# Fitting a nanobody to an acidic patch on an SRPBCC protein

An acidic protein surface poses an awkward chemical problem. Its carboxylates invite salt bridges, but they are already well served by water, and a binder has to repay the cost of displacing it. The site here, on a bacterial SRPBCC family protein, mixes glutamates on short helices with neighboring loops and a few nonpolar side chains. The binder is a 124-residue nanobody.

Target sequence: MKFSKEITINAPAEKVWDILAHKFTEVGSWARSIPHSVVNNEAQKVNNSPVGGRVCETSIGHISEEFIDYNEEGMTFSFKGVITSIMFSNVISTNTVEVIDENTSKVTVTPSIDLKVLGLLMYPLIRMSLSKTINEVLIDLKYFAENDRPSPEKLATQNNI

Starting nanobody: QVQLQESGGGLEQAGDSLRLSCAASGLTLSKAVMGWFRQAPGKEREFVAYIRSATGLTYYTNSVKGRFTISRDNAKNTVYLQMNSLKPEDTAVYYCARLPRARLGAKEDDADYWGQGTQVTVSS

Structure prediction before any mutation:
Amino acid sequence: MKFSKEITINAPAEKVWDILAHKFTEVGSWARSIPHSVVNNEAQKVNNSPVGGRVCETSIGHISEEFIDYNEEGMTFSFKGVITSIMFSNVISTNTVEVIDENTSKVTVTPSIDLKVLGLLMYPLIRMSLSKTINEVLIDLKYFAENDRPSPEKLATQNNI
Amino acid sequence: QVQLQESGGGLEQAGDSLRLSCAASGLTLSKAVMGWFRQAPGKEREFVAYIRSATGLTYYTNSVKGRFTISRDNAKNTVYLQMNSLKPEDTAVYYCARLPRARLGAKEDDADYWGQGTQVTVSS
């Protein structure tokens, strides 16, 4: 399973790159689907990445997300998701920031997941859920980059236990 | 070992042009952001310019914008600074640097590797 989602953000590409890449471990502060995130000090840096990885709390558990490629110059990176599942394996996400103009950028997220037998049976549900989660992350990124504060939807998740 | 070697410095007259080169060895520059800093006598080292070749983004300190052009040749592992319309206040030691996390308003602390520097002197 591999697909792309993108969003146009009314902020300079350098600002969006700073949020996504330089502040990689702070994703839990703005993404509604990630209540908490911390640095993974056991993951090794790749190509002078800011860290080796992060550990994210998600609806499907704690996931270690570890860089497998990092390109500061080209504003792109890839990470693997380290998780045990009976449905899928080899979780990879590629994130790219592109310049549209001085105050406008485009972010593309390309997940790649290998599905096991049970995952193949559940394909439409997994595809739909992953697509929804990525779209929500991109909407929250857009809000955060444009407003310098978390989205109202993100704040709602933090105020309700 | 990573080494950055600047060259092309010299004595010039105001209004003249000069091109600096920075050759890297022991490092592939294709995924790194490179830039130029300068240090005038008695001053702190200040940011001049950096470039992201893959995105086409360039950033310059205000005092050099429109006069200096930064460029990069990844095949040669080399960064260039074309300095046009030189002024006496451009007199400094120019340093090539690697910026592992490039940002607007880059400062000396944003760089992790430095060249030895090349002197540029501009007389009136």
């Amino acid at each position: 399973m591999k697909f792309s989602k993108e969003i146009t953000i009314n902020a300079p590409a350098e600002k969006v790159w700073d949020i996504l890449a330089h502040k990689f471990t702070e994703v839990g502060s703005w993404a509604r689907s990630i209540p908490h995130s911390v640095v993974n000090n056991e993951a090794q840096k790749v190509n002078n990445s800011p860290v080796g990885g992060r550990v994210c709390e998600t609806s499907i558990g704690h996931i270690s997300e570890e860089f497998i490629d990092y390109n500061e110059e080209g504003m792109t990176f890839s990470f693997k998701g380290v998780i045990t599942s009976i449905m899928f394996s080899n979780v990879i996400s590629t994130n790219t920031v592109e310049v549209i103009d001085e105050n406008t950028s485009k972010v593309t997220v390309t997940p790649s997941i290998d599905l096991k037998v049970l995952g193949l049976l559940m394909y439409p549900l997994i595809r739909m859920s992953l697509s929804k989660t990525i779209n929500e992350v991109l909407i929250d990124l857009k809000y955060f980059a444009e407003n310098d504060r978390p989205s109202p939807e993100k704040l709602a998740t933090q105020n309700n236990i | 070992q990573v080494q950055l070697q600047e060259s092309g410095g010299g004595l010039e007259q105001a209004g003249d042009s000069l091109r600096l080169s920075c050759a890297a060895s022991g490092l592939t520059l294709s995924k790194a952001v490179m830039g130029w800093f300068r240090q005038a006598p008695g001053k702190e080292r200040e940011f001049v310019a950096y470039i992201r070749s893959a995105t086409g983004l360039t950033y310059y300190t205000n005092s050099v914008k429109g006069r200096f052009t930064i460029s990069r040749d990844n095949a040669k592992n080399t960064v260039y600074l074309q300095m046009n319309s030189l002024k006496p206040e451009d007199t400094a030691v120019y340093y090539c640097a690697r910026l592992p996390r490039a940002r607007l308003g880059a400062k000396e602390d944003d760089a992790d590797y430095w060249g030895q520097g090349t002197q540029v002197t501009v007389s009136s």

Numbering runs sequentially along each chain and follows no antibody scheme. All structures and binding effects here are computed, and none has been measured.

In the starting model, the nanobody's three binding loops converge on target Glu72 and Glu73. CDR1 also touches target Asp69 and Asn71, CDR2 reaches Glu14, Met75 and Val99, and CDR3 lies against His22 and Pro50. Each variant is built on the best design so far and compared with it, and every mutation is in the nanobody.

Variant 1. Mutating arginine 52 to threonine and threonine 55 to arginine, both in CDR2, makes predicted affinity fall sharply. Arg52 forms salt bridges with target Glu14 and Glu72, hydrogen bonds to the Glu72 backbone and joins Thr55 in packing against Met75. The variant has no reliable bound pose. Its net charge is unchanged, which suggests that placement matters, though the two mutations cannot be judged separately.

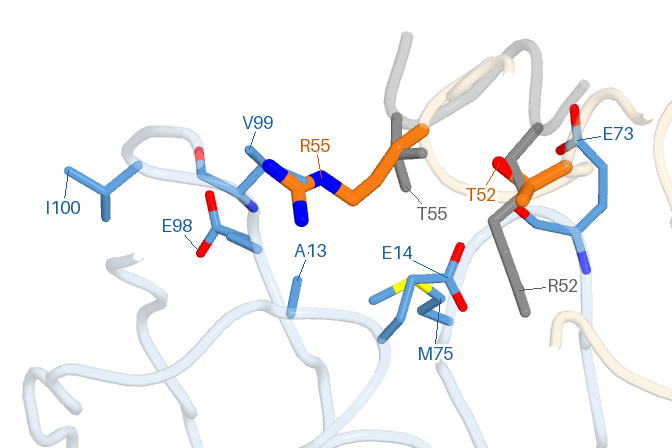
Arginine 52 to threonine and threonine 55 to arginine, laid onto the earlier pose near target Glu14, Glu73 and Met75, with old side chains gray, new ones orange and target residues blue. These views use one predicted model apiece and draw its polar contacts as dashes; the text follows the consensus of the predictions, so the two can differ.

Variant 2. With lysine 31 to phenylalanine in CDR1 and arginine 101 to lysine in CDR3, the nanobody is predicted to bind much worse. Phenylalanine cannot reproduce Lys31's salt bridge with target Asp69, and lysine lacks the flat guanidinium group of Arg101, which rests against target His22 and Pro50. Either could matter, but the model settles on no dependable arrangement to inspect.

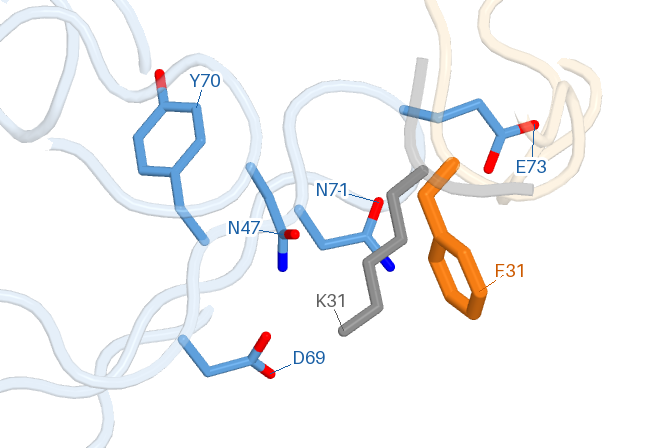
Lysine 31 to phenylalanine, laid onto the earlier pose near target Asp69, Asn71 and Glu73.

Variant 3. Arginine 52 to proline, together with serine 53 to aspartate, lowers predicted affinity steeply. Proline removes the long cationic side chain from CDR2, while aspartate adds negative charge where Ser53's backbone hydrogen bonds to target Glu73. Both seem poorly suited to an acidic surface, although the pose is too uncertain to show which does the damage.

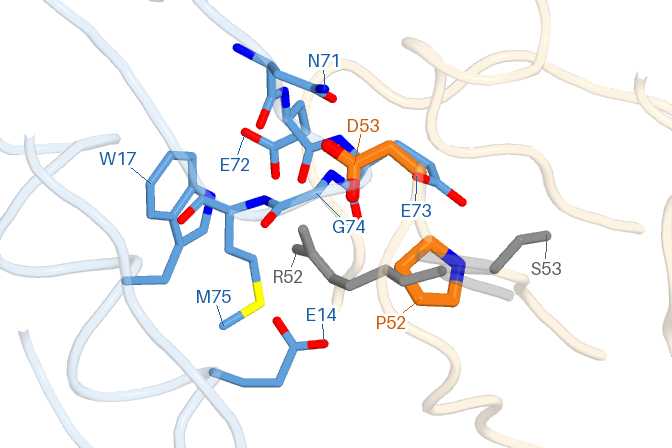
Arginine 52 to proline and serine 53 to aspartate, laid onto the earlier pose near target Glu14, Glu72 and Glu73.

Variant 4. Lysine 31 to arginine leaves predicted affinity about the same. Arg31 keeps the salt bridge with target Asp69, the packing against Asn71 and the backbone hydrogen bond to Glu73, though not the one to Glu72. One long cation apparently substitutes for another in CDR1. The starting nanobody remains the best design so far.

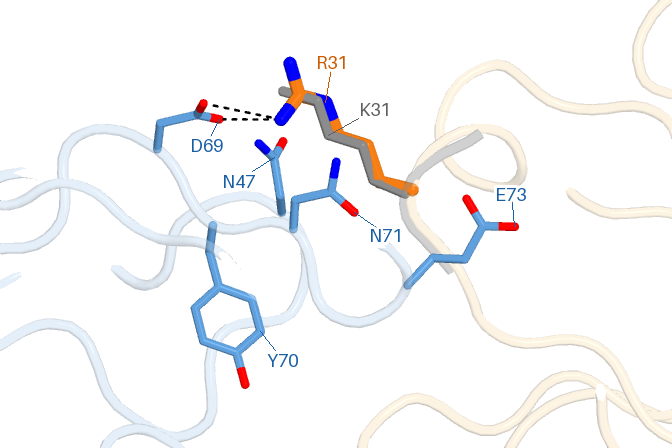
Lysine 31 to arginine beside target Asp69, Asn71 and Glu73.

Variant 5. Valine 33 to isoleucine, in CDR1, is predicted to bind worse. Both side chains pack against target Glu72 and Glu73, and nanobody Arg101 now touches Glu72 too. However, Lys31 loses its links to target Asp69 and Asn71 and its backbone bond to Glu73. The extra carbon may nudge the loop out of a snug fit.

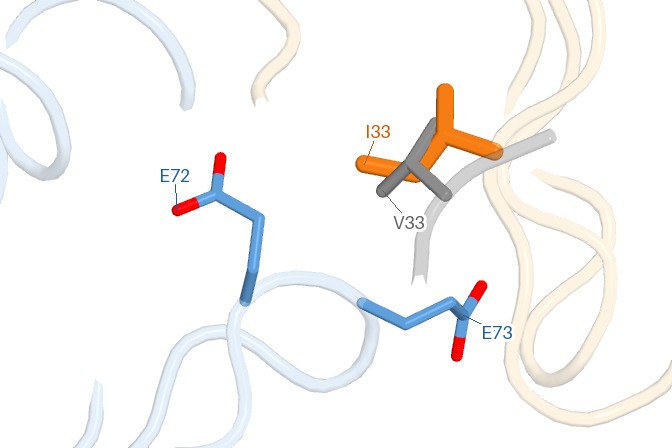
Valine 33 to isoleucine against target Glu72 and Glu73.

Variant 6. Predicted affinity rises with proline 100 to leucine, in CDR3. Proline only grazes target Asn48 and Glu72, whereas leucine packs against Asn48, and nanobody Arg52 gains a hydrogen bond to the Glu73 backbone. Leucine's longer reach or freer backbone may explain the gain. Lys31 gives up the same contacts as in variant 5, so they appear dispensable. This becomes the best design so far, and Leu100 carries forward.

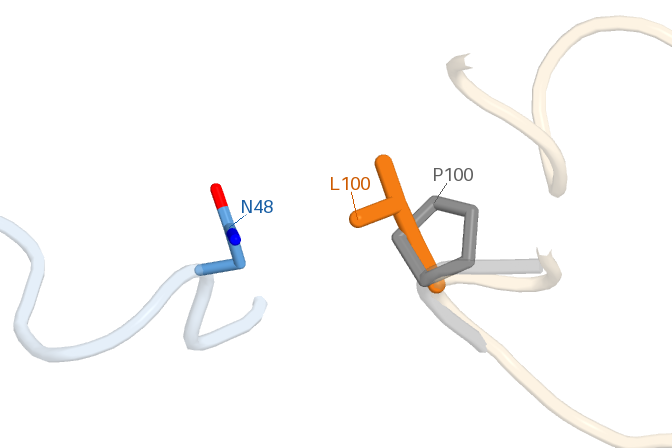
Proline 100 to leucine next to target Asn48.

Variant 7. When alanine 32 is mutated to aspartate, predicted affinity falls. Either residue makes only glancing contact from CDR1 to target Glu73, but nanobody Tyr50 loses its hydrogen bond to Glu14 and Arg52 stops packing against Glu73. Repulsion between neighboring carboxylates is a plausible cause.

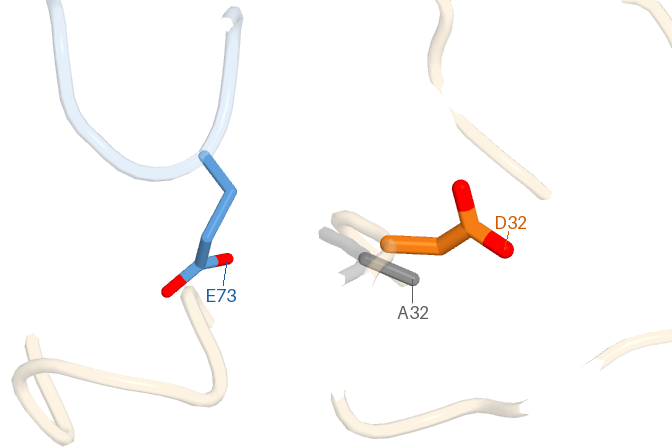
Alanine 32 to aspartate near target Glu73.

Variant 8. Tyrosine 50 to phenylalanine, in CDR2, has essentially no effect on predicted binding. Tyr50 packs against target Glu14 and hydrogen bonds to it, while Phe50, lacking the hydroxyl, makes no lasting contact. That bond seems worth little, perhaps because water serves the glutamate equally well. Tyr50 stays.

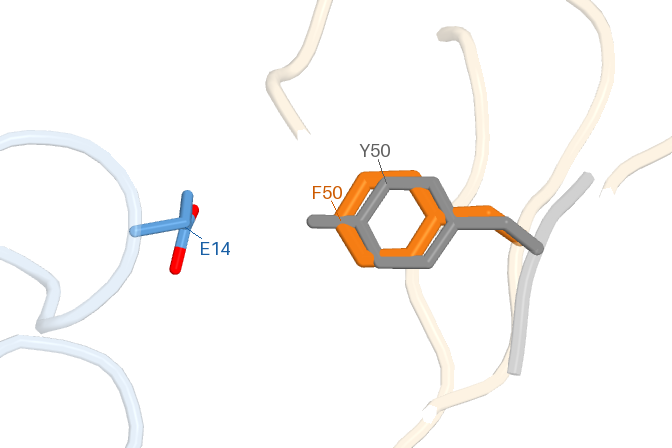
Tyrosine 50 to phenylalanine near target Glu14.

Variant 9. The variant with lysine 31 to tyrosine is predicted to bind far worse. By now Lys31 merely brushes target Glu73, yet replacing it leaves no trustworthy pose, and that faint contact does not explain the loss. Since arginine was tolerated and the phenylalanine variant also fared badly, this CDR1 position may favor a flexible cation over an aromatic ring.

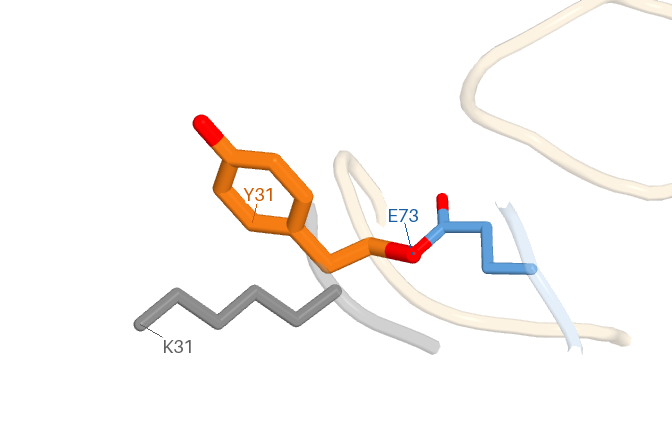
Lysine 31 to tyrosine with target Glu73.

Variant 10. After serine 53 to glycine, predicted affinity holds roughly steady. This CDR2 residue hydrogen bonds to target Glu73 through its backbone, which glycine can also do. Elsewhere, nanobody Tyr59 gains a hydrogen bond to Glu14 and Arg52 loses its salt bridge with Glu72. The mutation is not kept.

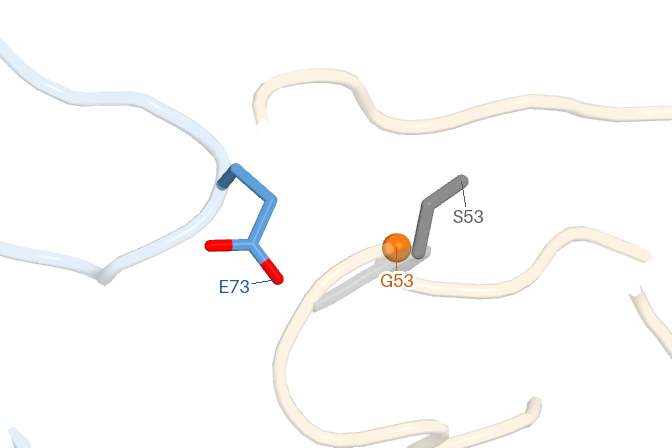
Serine 53 to glycine beside target Glu73.

Variant 11. Tyrosine 59 to tryptophan, in CDR2, brings a large fall in predicted affinity. Tyr59 has no persistent target contact in the best design so far, while Trp59 packs against target Pro12 and Glu14. The added contacts do not account for the result, though the larger ring may crowd this edge of the interface.

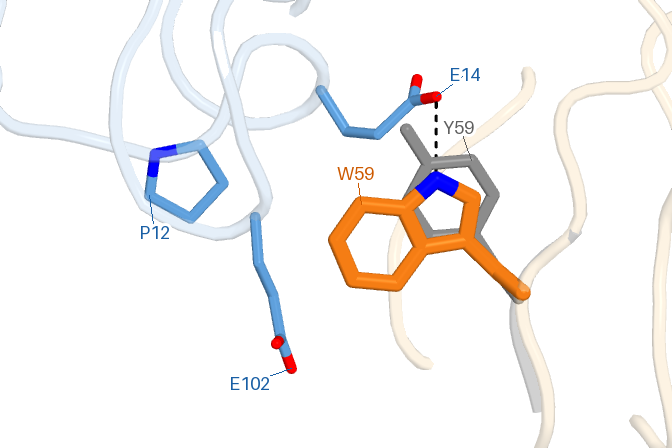
Tyrosine 59 to tryptophan near target Pro12, Glu14 and Glu102.

Variant 12. Glutamate 108 to proline is predicted to bind about as well as the best design so far. Neither residue makes regular contact with the target from this part of CDR3. Removing a negative charge apparently offers little this far from the acidic surface, and Glu108 stays.

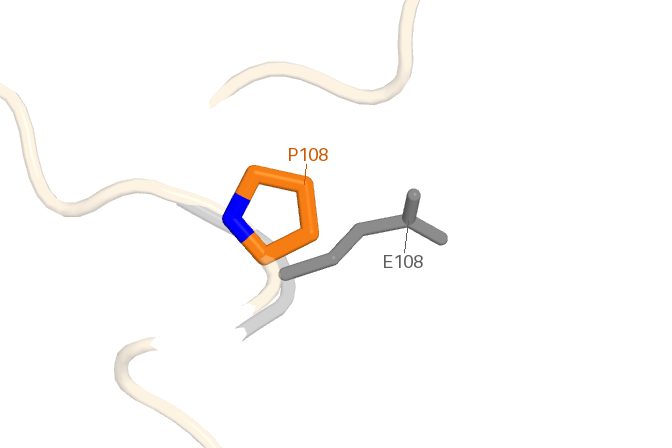
Glutamate 108 to proline, with no target residue close enough to draw.

Variant 13. Pairing valine 33 to isoleucine in CDR1 with alanine 106 to valine in CDR3 makes predicted affinity fall. Ile33 again packs against target Glu72 and Glu73, position 106 stays clear of the target, and nanobody Arg52 shifts its packing from Glu73 to Glu14. Isoleucine is the likelier cause given variant 5, but Val106 is never tested alone.

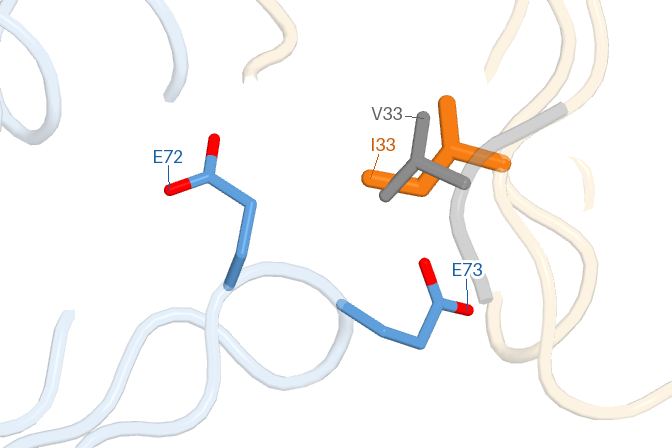
Valine 33 to isoleucine beside target Glu72 and Glu73.

Variant 14. With serine 53 to glycine and threonine 55 to serine, the nanobody is predicted to bind better. Ser55 keeps Thr55's backbone hydrogen bond to target Glu73, Gly53 only skims that glutamate in this model, and Arg52 loses its salt bridge with Glu72. These contacts offer no obvious explanation, though smaller residues may let the CDR2 turn settle more comfortably. Gly53 alone was neutral, so the gain probably comes from Ser55 or the pairing. Both carry forward in the new best design so far.

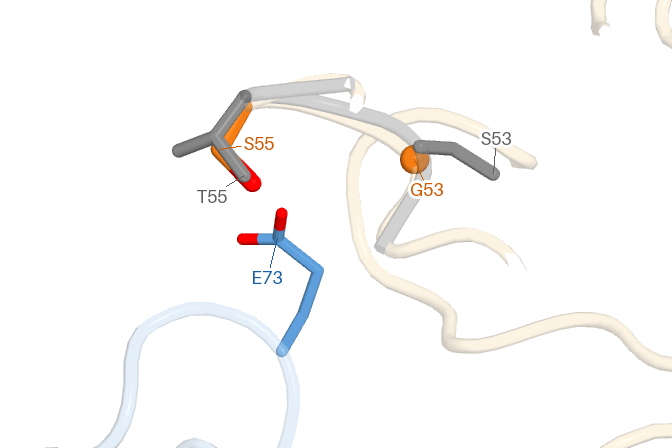
Threonine 55 to serine and serine 53 to glycine around target Glu73.

Variant 15. Arginine 103 to glycine, in CDR3, raises predicted affinity. The salt bridge from Arg103 to target Asp18 disappears, and Gly103 only lightly touches Glu14 and His22. Meanwhile, nanobody Arg101 gains hydrogen bonds to the backbone of target Asn48 and Ser49 and packs against Pro50. Glycine's flexibility may let the loop seat Arg101 better, outweighing the lost charge pair. Gly103 joins the best design so far.

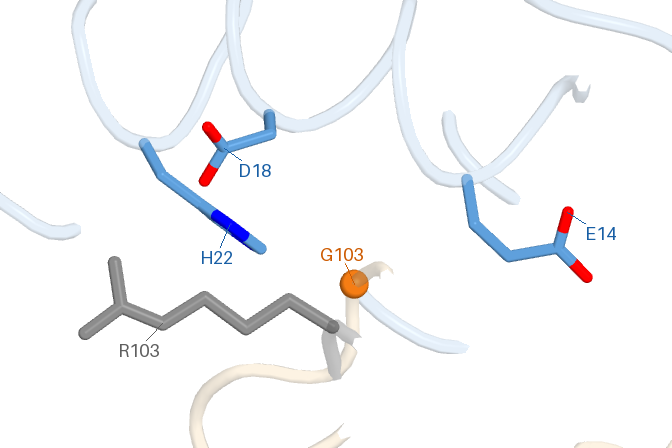
Arginine 103 to glycine near target Glu14, Asp18 and His22.

Variant 16. Arginine 52 to lysine is predicted to bind much worse. Lys52 makes a salt bridge with target Glu72 and still bonds to its backbone, but loses arginine's hydrogen bond to the Glu73 backbone and its packing against Met75. Nanobody Ser55 and Arg101 also lose their hydrogen bonds to the target, despite new packing by Leu57 and Leu104. This CDR2 position seems to need the broad, multi-donor guanidinium group, beyond positive charge alone.

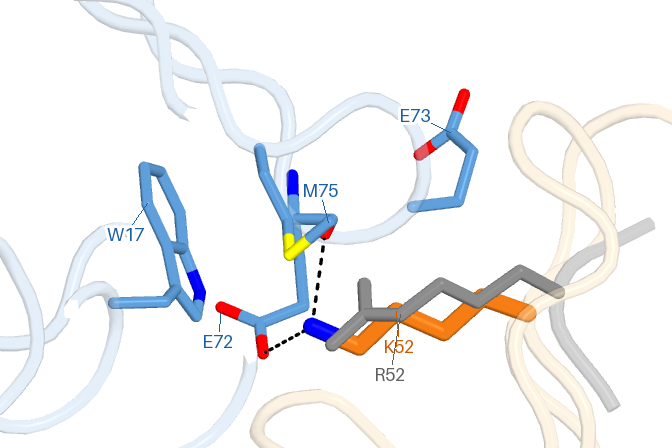
Arginine 52 to lysine among target Trp17, Glu72, Glu73 and Met75.

Variant 17. Predicted affinity drops heavily with valine 33 to arginine. Val33 packs against target Glu72 and Glu73, so a cation might look appealing, but no credible pose emerges. Together with the isoleucine results, this suggests that CDR1 has little spare room here, whatever the charge.

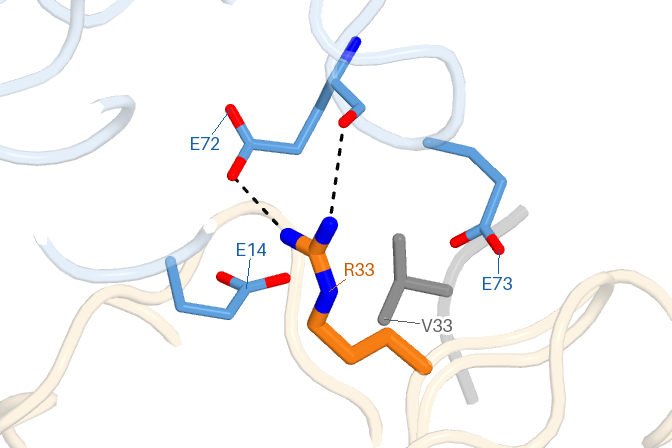
Valine 33 to arginine with target Glu14, Glu72 and Glu73.

Variant 18. Glycine 103 to proline makes predicted affinity fall a long way. Pro103 packs against target His22, and nanobody Tyr50 and Arg52 regain contact with Glu14, but Arg101 loses its bonds to the Asn48 and Ser49 backbone. Those bonds are absent with either arginine or proline at 103, supporting the idea that CDR3 needs glycine's freedom to form them.

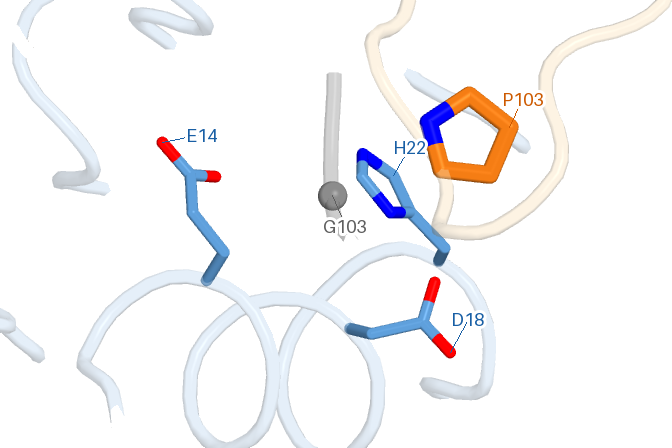
Glycine 103 to proline near target Glu14, Asp18 and His22.

The best design overall is variant 15, carrying proline 100 to leucine, serine 53 to glycine, threonine 55 to serine and arginine 103 to glycine. It is predicted to bind far better than the starting nanobody, with a confidently modelled interface.

Final nanobody: QVQLQESGGGLEQAGDSLRLSCAASGLTLSKAVMGWFRQAPGKEREFVAYIRGASGLTYYTNSVKGRFTISRDNAKNTVYLQMNSLKPEDTAVYYCARLLRAGLGAKEDDADYWGQGTQVTVSS

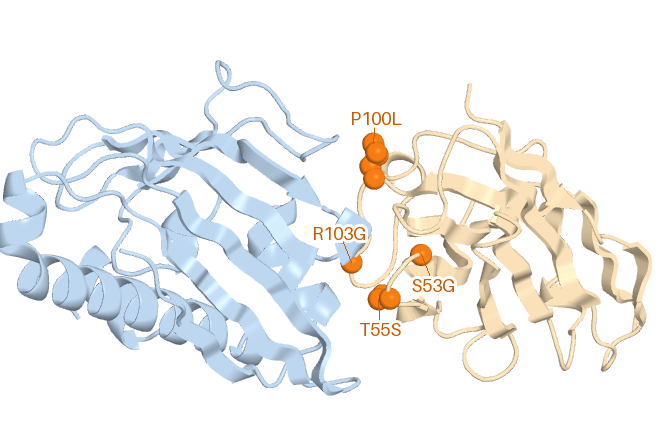
The final complex, with the target pale blue, the nanobody pale orange and the side chains that differ from the start as orange spheres.

For all its acidity, this target is predicted to favor close fit and hydrogen bonds involving backbone atoms over extra salt bridges. Target Glu72 and Glu73 are the center. They call for arginine at nanobody position 52, bonding to their backbone and packing against Met75, and a compact valine at 33. A turn of small residues, Gly53, Ala54 and Ser55, offers its backbone to Glu73, while the backbone of Ala102 bonds to Glu72.

The predictions also favor a second anchor in CDR3, with Leu100 against target Asn48 and a flexible Gly103 beside Arg101, which packs against His22 and Pro50 and bonds to the Asn48 and Ser49 backbone. Nanobody Leu57 adds nonpolar contact with target Val99, and Leu104 with Pro12 and Lys15. The models argue against replacing Arg52, enlarging Val33, or placing an aromatic ring at 31, aspartate at 32, tryptophan at 59 or proline at 103.